# A minibinder against a fruit fly fibrinogen C-terminal domain

The target was a fibrinogen C-terminal domain-containing protein from the Drosophila willistoni subgroup, possibly represented here by a single domain.

Target sequence: MSVRCQIGPESRDGNWIVIQRRDKGKETFFRGWDDYKNGFGDLKTEFFYGLEKIHRMTNHELMQLGFIFKRRSSSEYWQIVKQFEISDENSNYKIVECNQEYGKFPHQFVHHLNYEFSTYDRKNDNHDKENCALTYRSGWWFHKCFRVNLNAIYKKSSNKNIPNCIRWAGIEECLEFTMMMLRPSPN

Starting binder, 63 residues: MLEQVLKELDKVEEAGPKLKEILKKLAFKYMKVKKLNPIAKAVILAYVKKYIPDDYEEIKESS

The site consisted mostly of target loops, with a short helical stretch from L134 to Y136. It combined hydrophobic side chains (F30, Y120, L134) with charged ones (K129, E130, R137, K155), and the binder approached it with helices 1 and 3. All structures and binding changes described here were computed, and none was measured.

Each round applied several swaps to the working design, meaning the best one so far. Every swap refers to a binder residue.

## Helix 1 and the neighbouring face of helix 3

Round 1 combined L6F, E13H and A46N, and came out behind in the prediction. Like the leucine before it, F6 lay against target F30 and R137. N46 kept alanine's contact with target L134 and added hydrogen bonds to T135 and the N131 backbone. However, H13 lacked glutamate's salt bridge to target K155, and binder V43 and Y47 lost contact with target R137. These losses may have outweighed the gains.

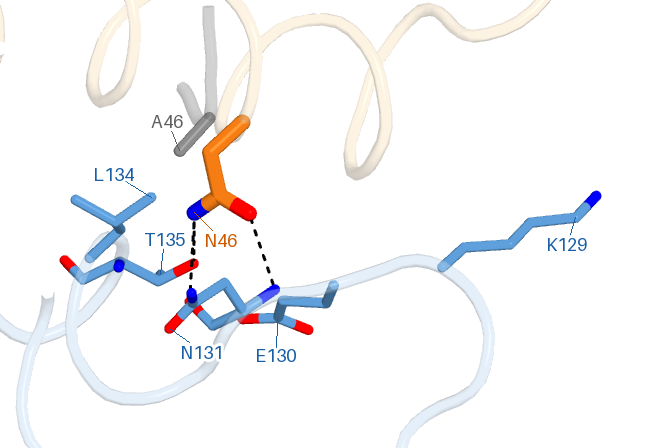
A46N near target N131, L134 and T135, with the old side chain gray, the new one orange and target residues blue. Here and below, any dashes link polar atoms that lie close in one sampled model; the description keeps to bonds found in a majority of the models.

With L6F, E13H and I39V in round 2, predicted affinity fell sharply, and the binder could not be placed reliably. Binder I39 had rested on target F30 and Y120. Valine is one carbon smaller and may have filled that space less well, although this variant also lacked the N46 of round 1.

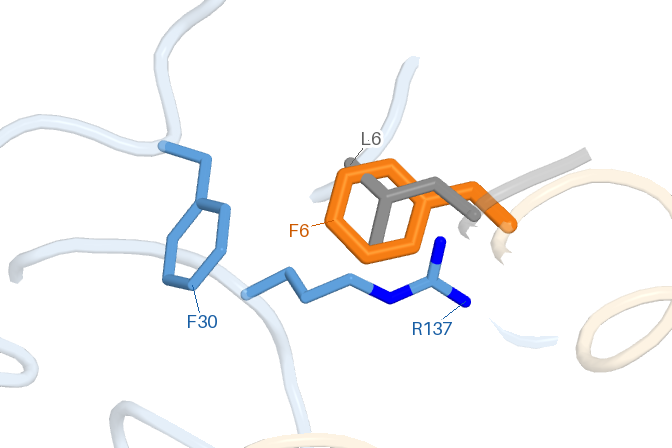
L6F beside target F30 and R137.

Round 3 introduced L6W, L9Y and E13K and finished far behind in the prediction, with no dependable pose. Large rings at positions 6 and 9 may have crowded target R137, which binder L9 had only grazed. K13 also put a positive charge where glutamate had paired with target K155.

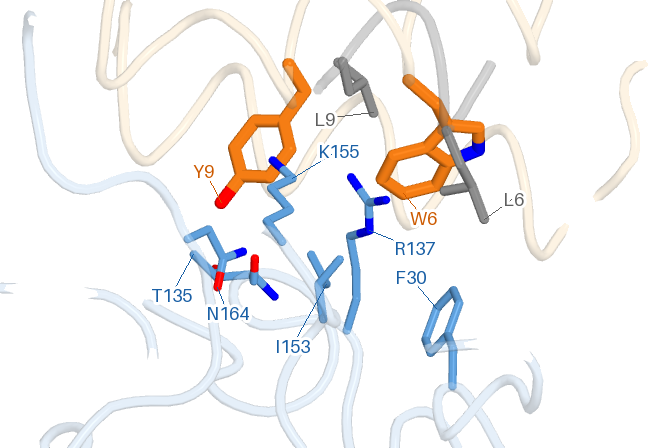
L6W and L9Y laid onto the earlier pose, near target F30, R137 and I153.

L9A, E13R and Y47L, in round 4, brought a large fall in predicted affinity and left the binding mode uncertain. Binder Y47 had leaned on target R137 and hydrogen-bonded to it, a bond that leucine's side chain cannot make. Arginine at 13 may also have been repelled by target K155.

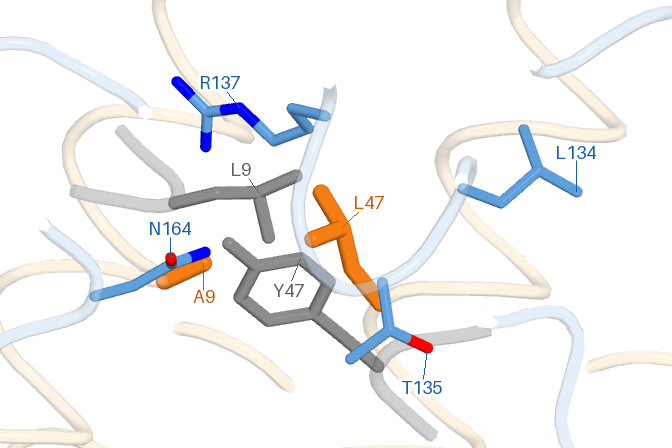
Y47L and L9A laid onto the earlier pose, near target T135, R137 and N164.

Round 5 made E13L, K20A and I39V, and predicted affinity dropped steeply. No clear pose emerged. Binder K20 had no lasting target contact, so the likelier causes were the loss of E13's polar bonds to target K155 and N164, or the smaller side chain at 39.

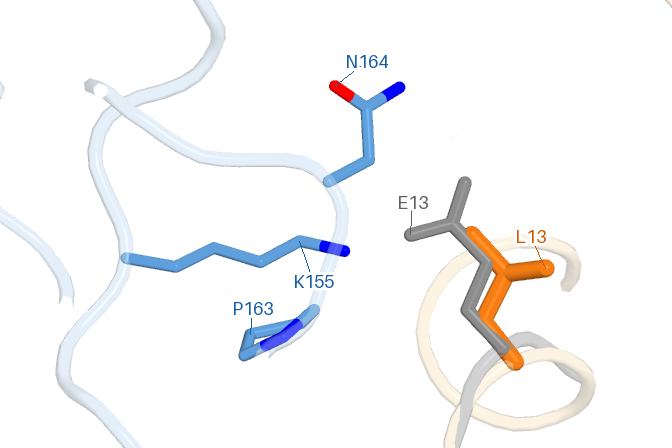
E13L laid onto the earlier pose, near target K155, P163 and N164.

## Contacts around the target's short helix

The round 6 variant, carrying L6E, E13T and K50L, came out far behind in the prediction and had no settled placement. The swaps put a charge where L6 had covered target F30, removed the acid facing target K155, and replaced a lysine that had touched target T135 and hydrogen-bonded to Y136. Any of these could have mattered.

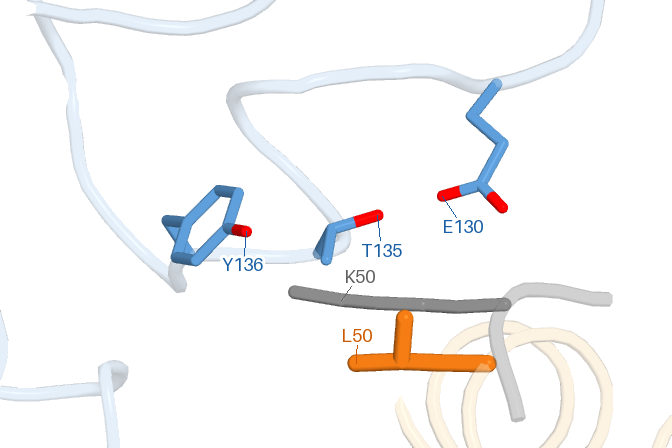
K50L near target E130, T135 and Y136.

In round 7, L9P, E14Y and A46M lowered predicted affinity greatly, leaving no trustworthy pose. Binder L9 and E14 had contributed little direct contact, but proline lacks the backbone NH that a helix needs and may have distorted helix 1. The effect of methionine in place of A46, against target L134, could not be separated from this.

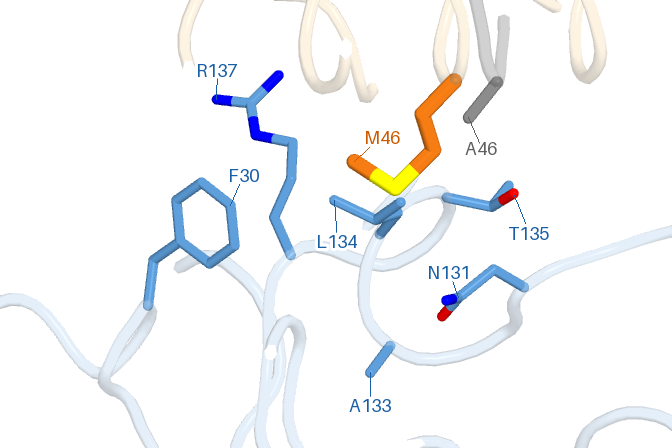
A46M laid onto the earlier pose, near target N131, L134 and T135.

Round 8 tested P17A, A42K and E57K, and predicted affinity again fell a long way, with the pose unresolved. Of the original residues, only A42 had steadily touched the target, at L134. A long, charged lysine may have fitted poorly against that hydrophobic side chain.

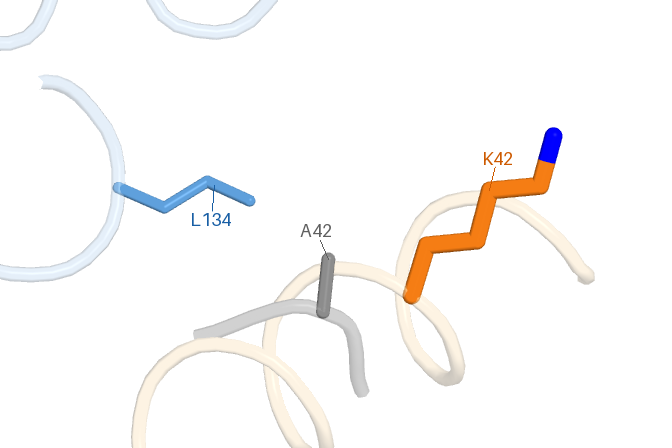
A42K laid onto the earlier pose, beside target L134.

Q4E, E13I and A46S put round 9 behind in the prediction. Binder E4, like Q4, made no regular target contact. I13 rested on target P163 and N164 without glutamate's polar bonds, while binder E14 took over the salt bridge to target K155. S46 exchanged packing on target L134 for a hydrogen bond to T135, and binder V43 and Y47 stopped packing on target R137. The new bonds apparently did not make up for what was lost.

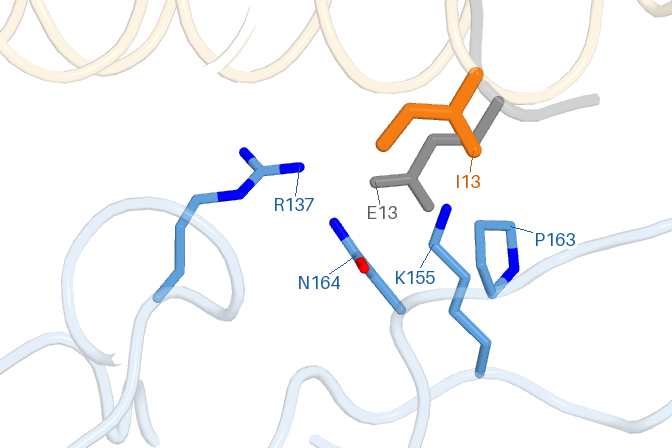
E13I near target K155, P163 and N164.

## The surface around target F30 and R137

Round 10 brought together L6Q, G16S and I39V. Predicted affinity fell heavily, and the binder's position was uncertain. G16 lay in a binder loop without stable target contact, whereas L6 and I39 had both covered target F30. Making one polar and the other smaller may have weakened that hydrophobic cluster.

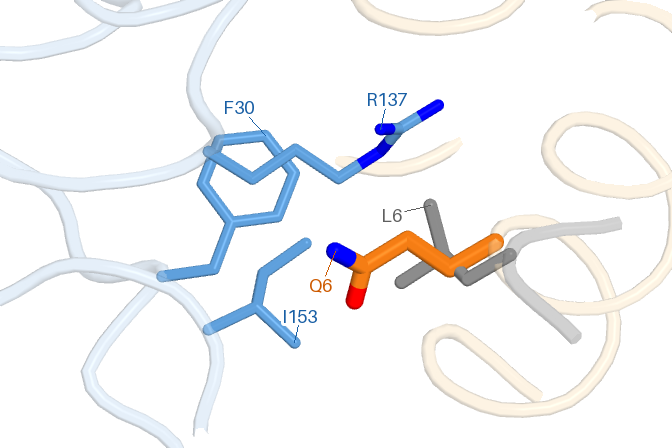
L6Q near target F30, R137 and I153.

With L6K, I39V and K49R, round 11 also landed far behind in the prediction, lacking a credible pose. Arginine preserved the charge of binder K49, which had lain against target K129. The other swaps again altered both sides of the contact with target F30, this time with a positive charge near R137.

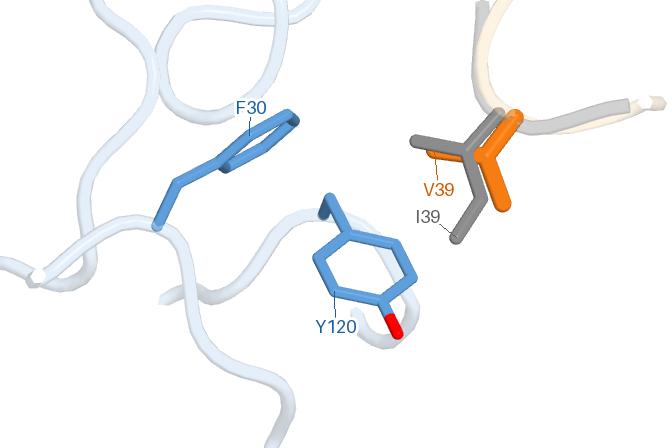
I39V laid onto the earlier pose, beside target F30 and Y120.

Predicted affinity fell in round 12, which made D10E, A46Y and Y47W. The pose shifted, and Y46 added hydrogen bonds to target T135 and the N131 backbone. Binder D10 had formed salt bridges with target R137 and K155, but the longer E10 kept only the one to R137. W47 found no steady partner, binder E13 lost its bridge to target K155, and binder A42 moved from target L134 to Y120. The larger side chains may have displaced the binder.

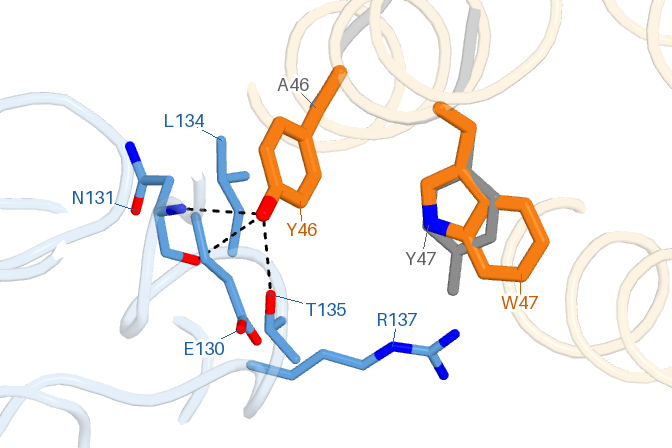
A46Y and Y47W near target N131, L134, T135 and R137, with the old binder laid onto the new pose.

Round 13, with E13D, A42E and V43I, trailed far behind in the prediction and gave no reliable structure for the complex. D13 kept its negative charge on a shorter arm. Meanwhile, E42 placed a charge beside target L134, and I43 added bulk where valine had met target F30 and R137. Both positions may have had little spare room.

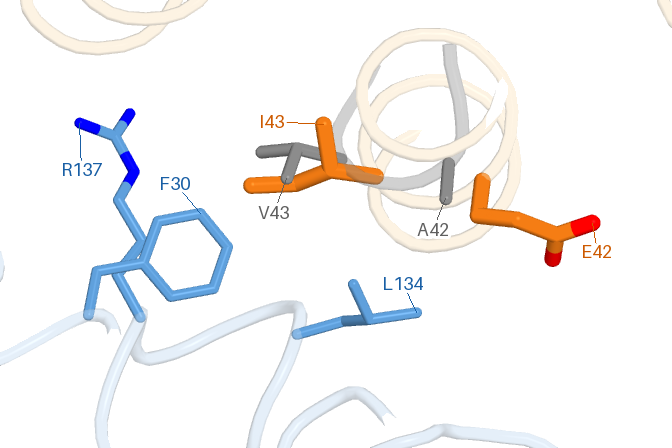
V43I and A42E near target F30, L134 and R137.

In round 14, L6K, E14L and K49L caused a large fall in predicted affinity, with no convincing pose. Leucine replaced the lysine that had touched target K129, and the loss of binder E14 removed a nearby acid. As in round 11, K6 may have suited neither the ring of target F30 nor the charge of R137.

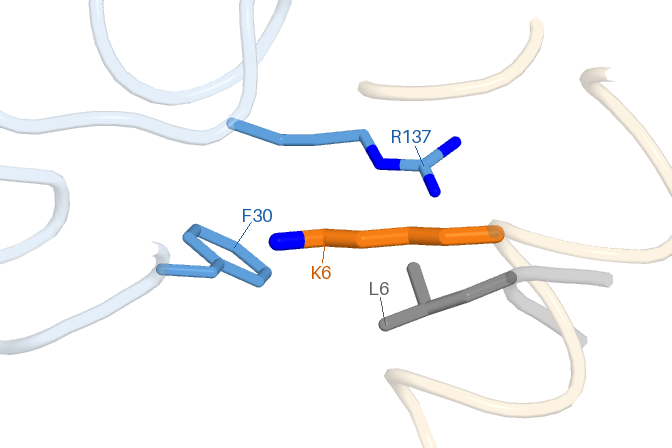
L6K laid onto the earlier pose, beside target F30 and R137.

## The polar edges near target K155 and N131

E13R, E14K and Y47H left round 15 far behind in the prediction, and the binder could not be positioned with confidence. Two acids near target K155 had become bases, making repulsion plausible. H47 also offered a shorter reach than the tyrosine that had bonded to target R137.

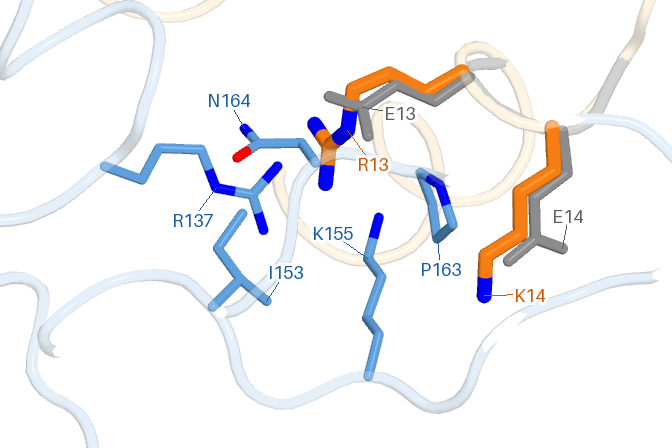
E13R and E14K laid onto the earlier pose, near target K155, P163 and N164.

Round 16 combined I22E, N37D and A46N, and predicted affinity rose. This variant replaced the starting sequence as the working design. N46 kept the contact with target L134, packed on N131, and hydrogen-bonded to T135 and the N131 backbone. Binder K50 gained a salt bridge to target E130, although binder E13 lost its bridge to K155 and packing on target R137 diminished. Positions 22 and 37 had no steady target contact before or after. Because N46 had made the same bonds in round 1, those bonds alone did not explain the rise.

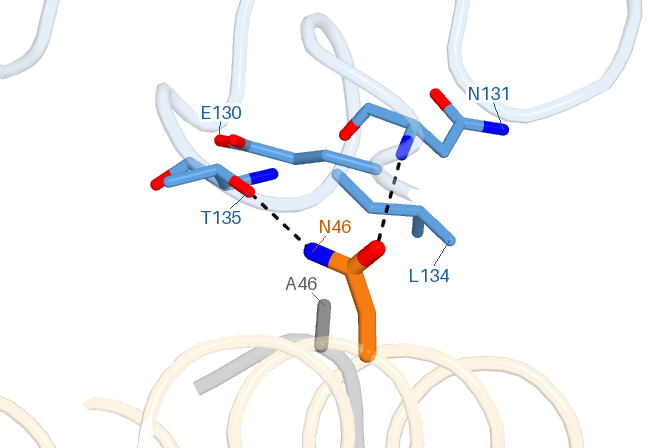
A46N near target E130, N131, L134 and T135.

From that design, round 17 made E13D, N46Y and E58K, and predicted affinity fell sharply. Where E13 had only brushed target N164, D13 formed salt bridges with R137 and K155 and touched P163. Y46 packed on target E130, N131 and L134 but lost asparagine's hydrogen bonds, which may have cost more than D13 gained. K58 reversed a charge without engaging the target.

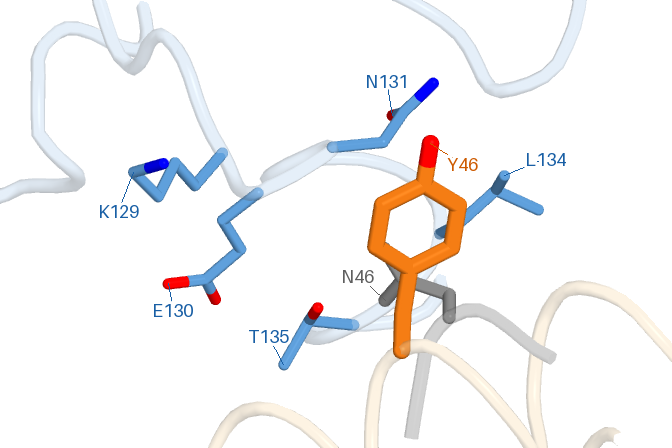
N46Y near target E130, N131, L134 and T135.

Round 18 added Q4E, L6F and E13H to the round 16 design and came out ahead in the prediction, so these swaps were also kept. F6 preserved leucine's contacts with target F30 and R137, H13 settled against target P163, and E4 stayed clear of the target. Binder V43 regained its contact with target R137, while binder Y47 lost its hydrogen bond there. Closer packing may have helped, but no single swap could be credited.

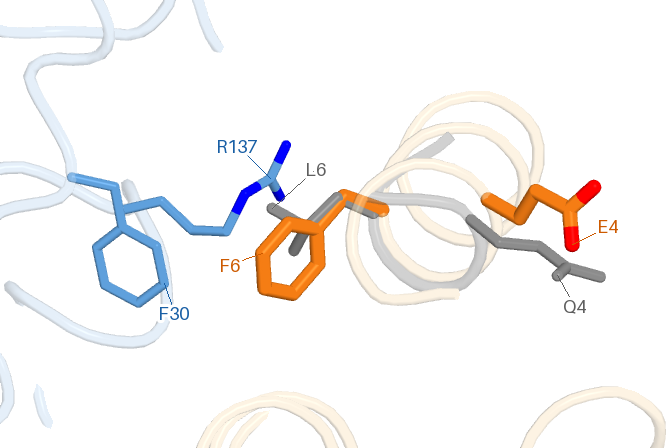
L6F and Q4E, with target F30 and R137.

## The assembled interface

The round 18 design was the best overall, with a confidently modelled interface and a predicted affinity far above that of the start. It carried Q4E, L6F, E13H, I22E, N37D and A46N.

Final binder: MLEEVFKELDKVHEAGPKLKEELKKLAFKYMKVKKLDPIAKAVILNYVKKYIPDDYEEIKESS

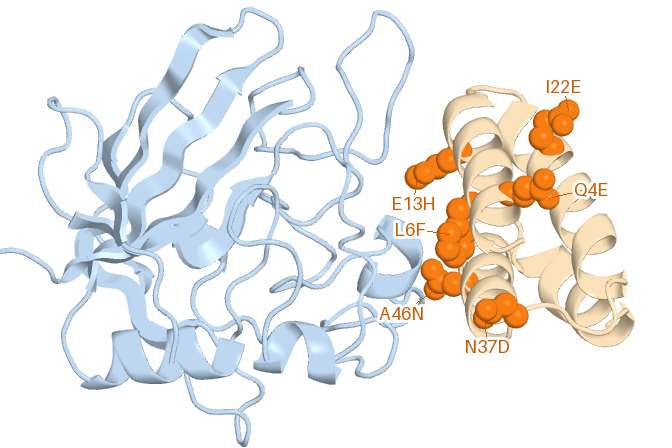
The final complex, with the target pale blue, the binder pale orange and the side chains that differ from the start as orange spheres.

This design differed from the round 1 variant only by Q4E, I22E and N37D, none of which steadily touched the target. Their added negative charge may have complemented the basic residues of the site or altered the binder's fold, but the contacts did not show which.

The predictions favored a hydrophobic centre, with binder F6, I39 and V43 around target F30, I39 also reaching Y120, and a small A42 against L134. On one side, they favored acids at binder positions 10 and 14, with D10 pairing with target R137 and K155, and E14 with K155. That arrangement left H13 to pack on target P163. On the other side, binder N46 hydrogen-bonded to target N131 and T135, Y47 bonded to the T135 backbone, and K50 paired with E130.

Although no swap was tested alone, the predictions argued against polar or charged residues at binder position 6, lysine or arginine at 13, valine at 39, charge at 42, bulky side chains at 46, replacement of Y47, and proline within helix 1.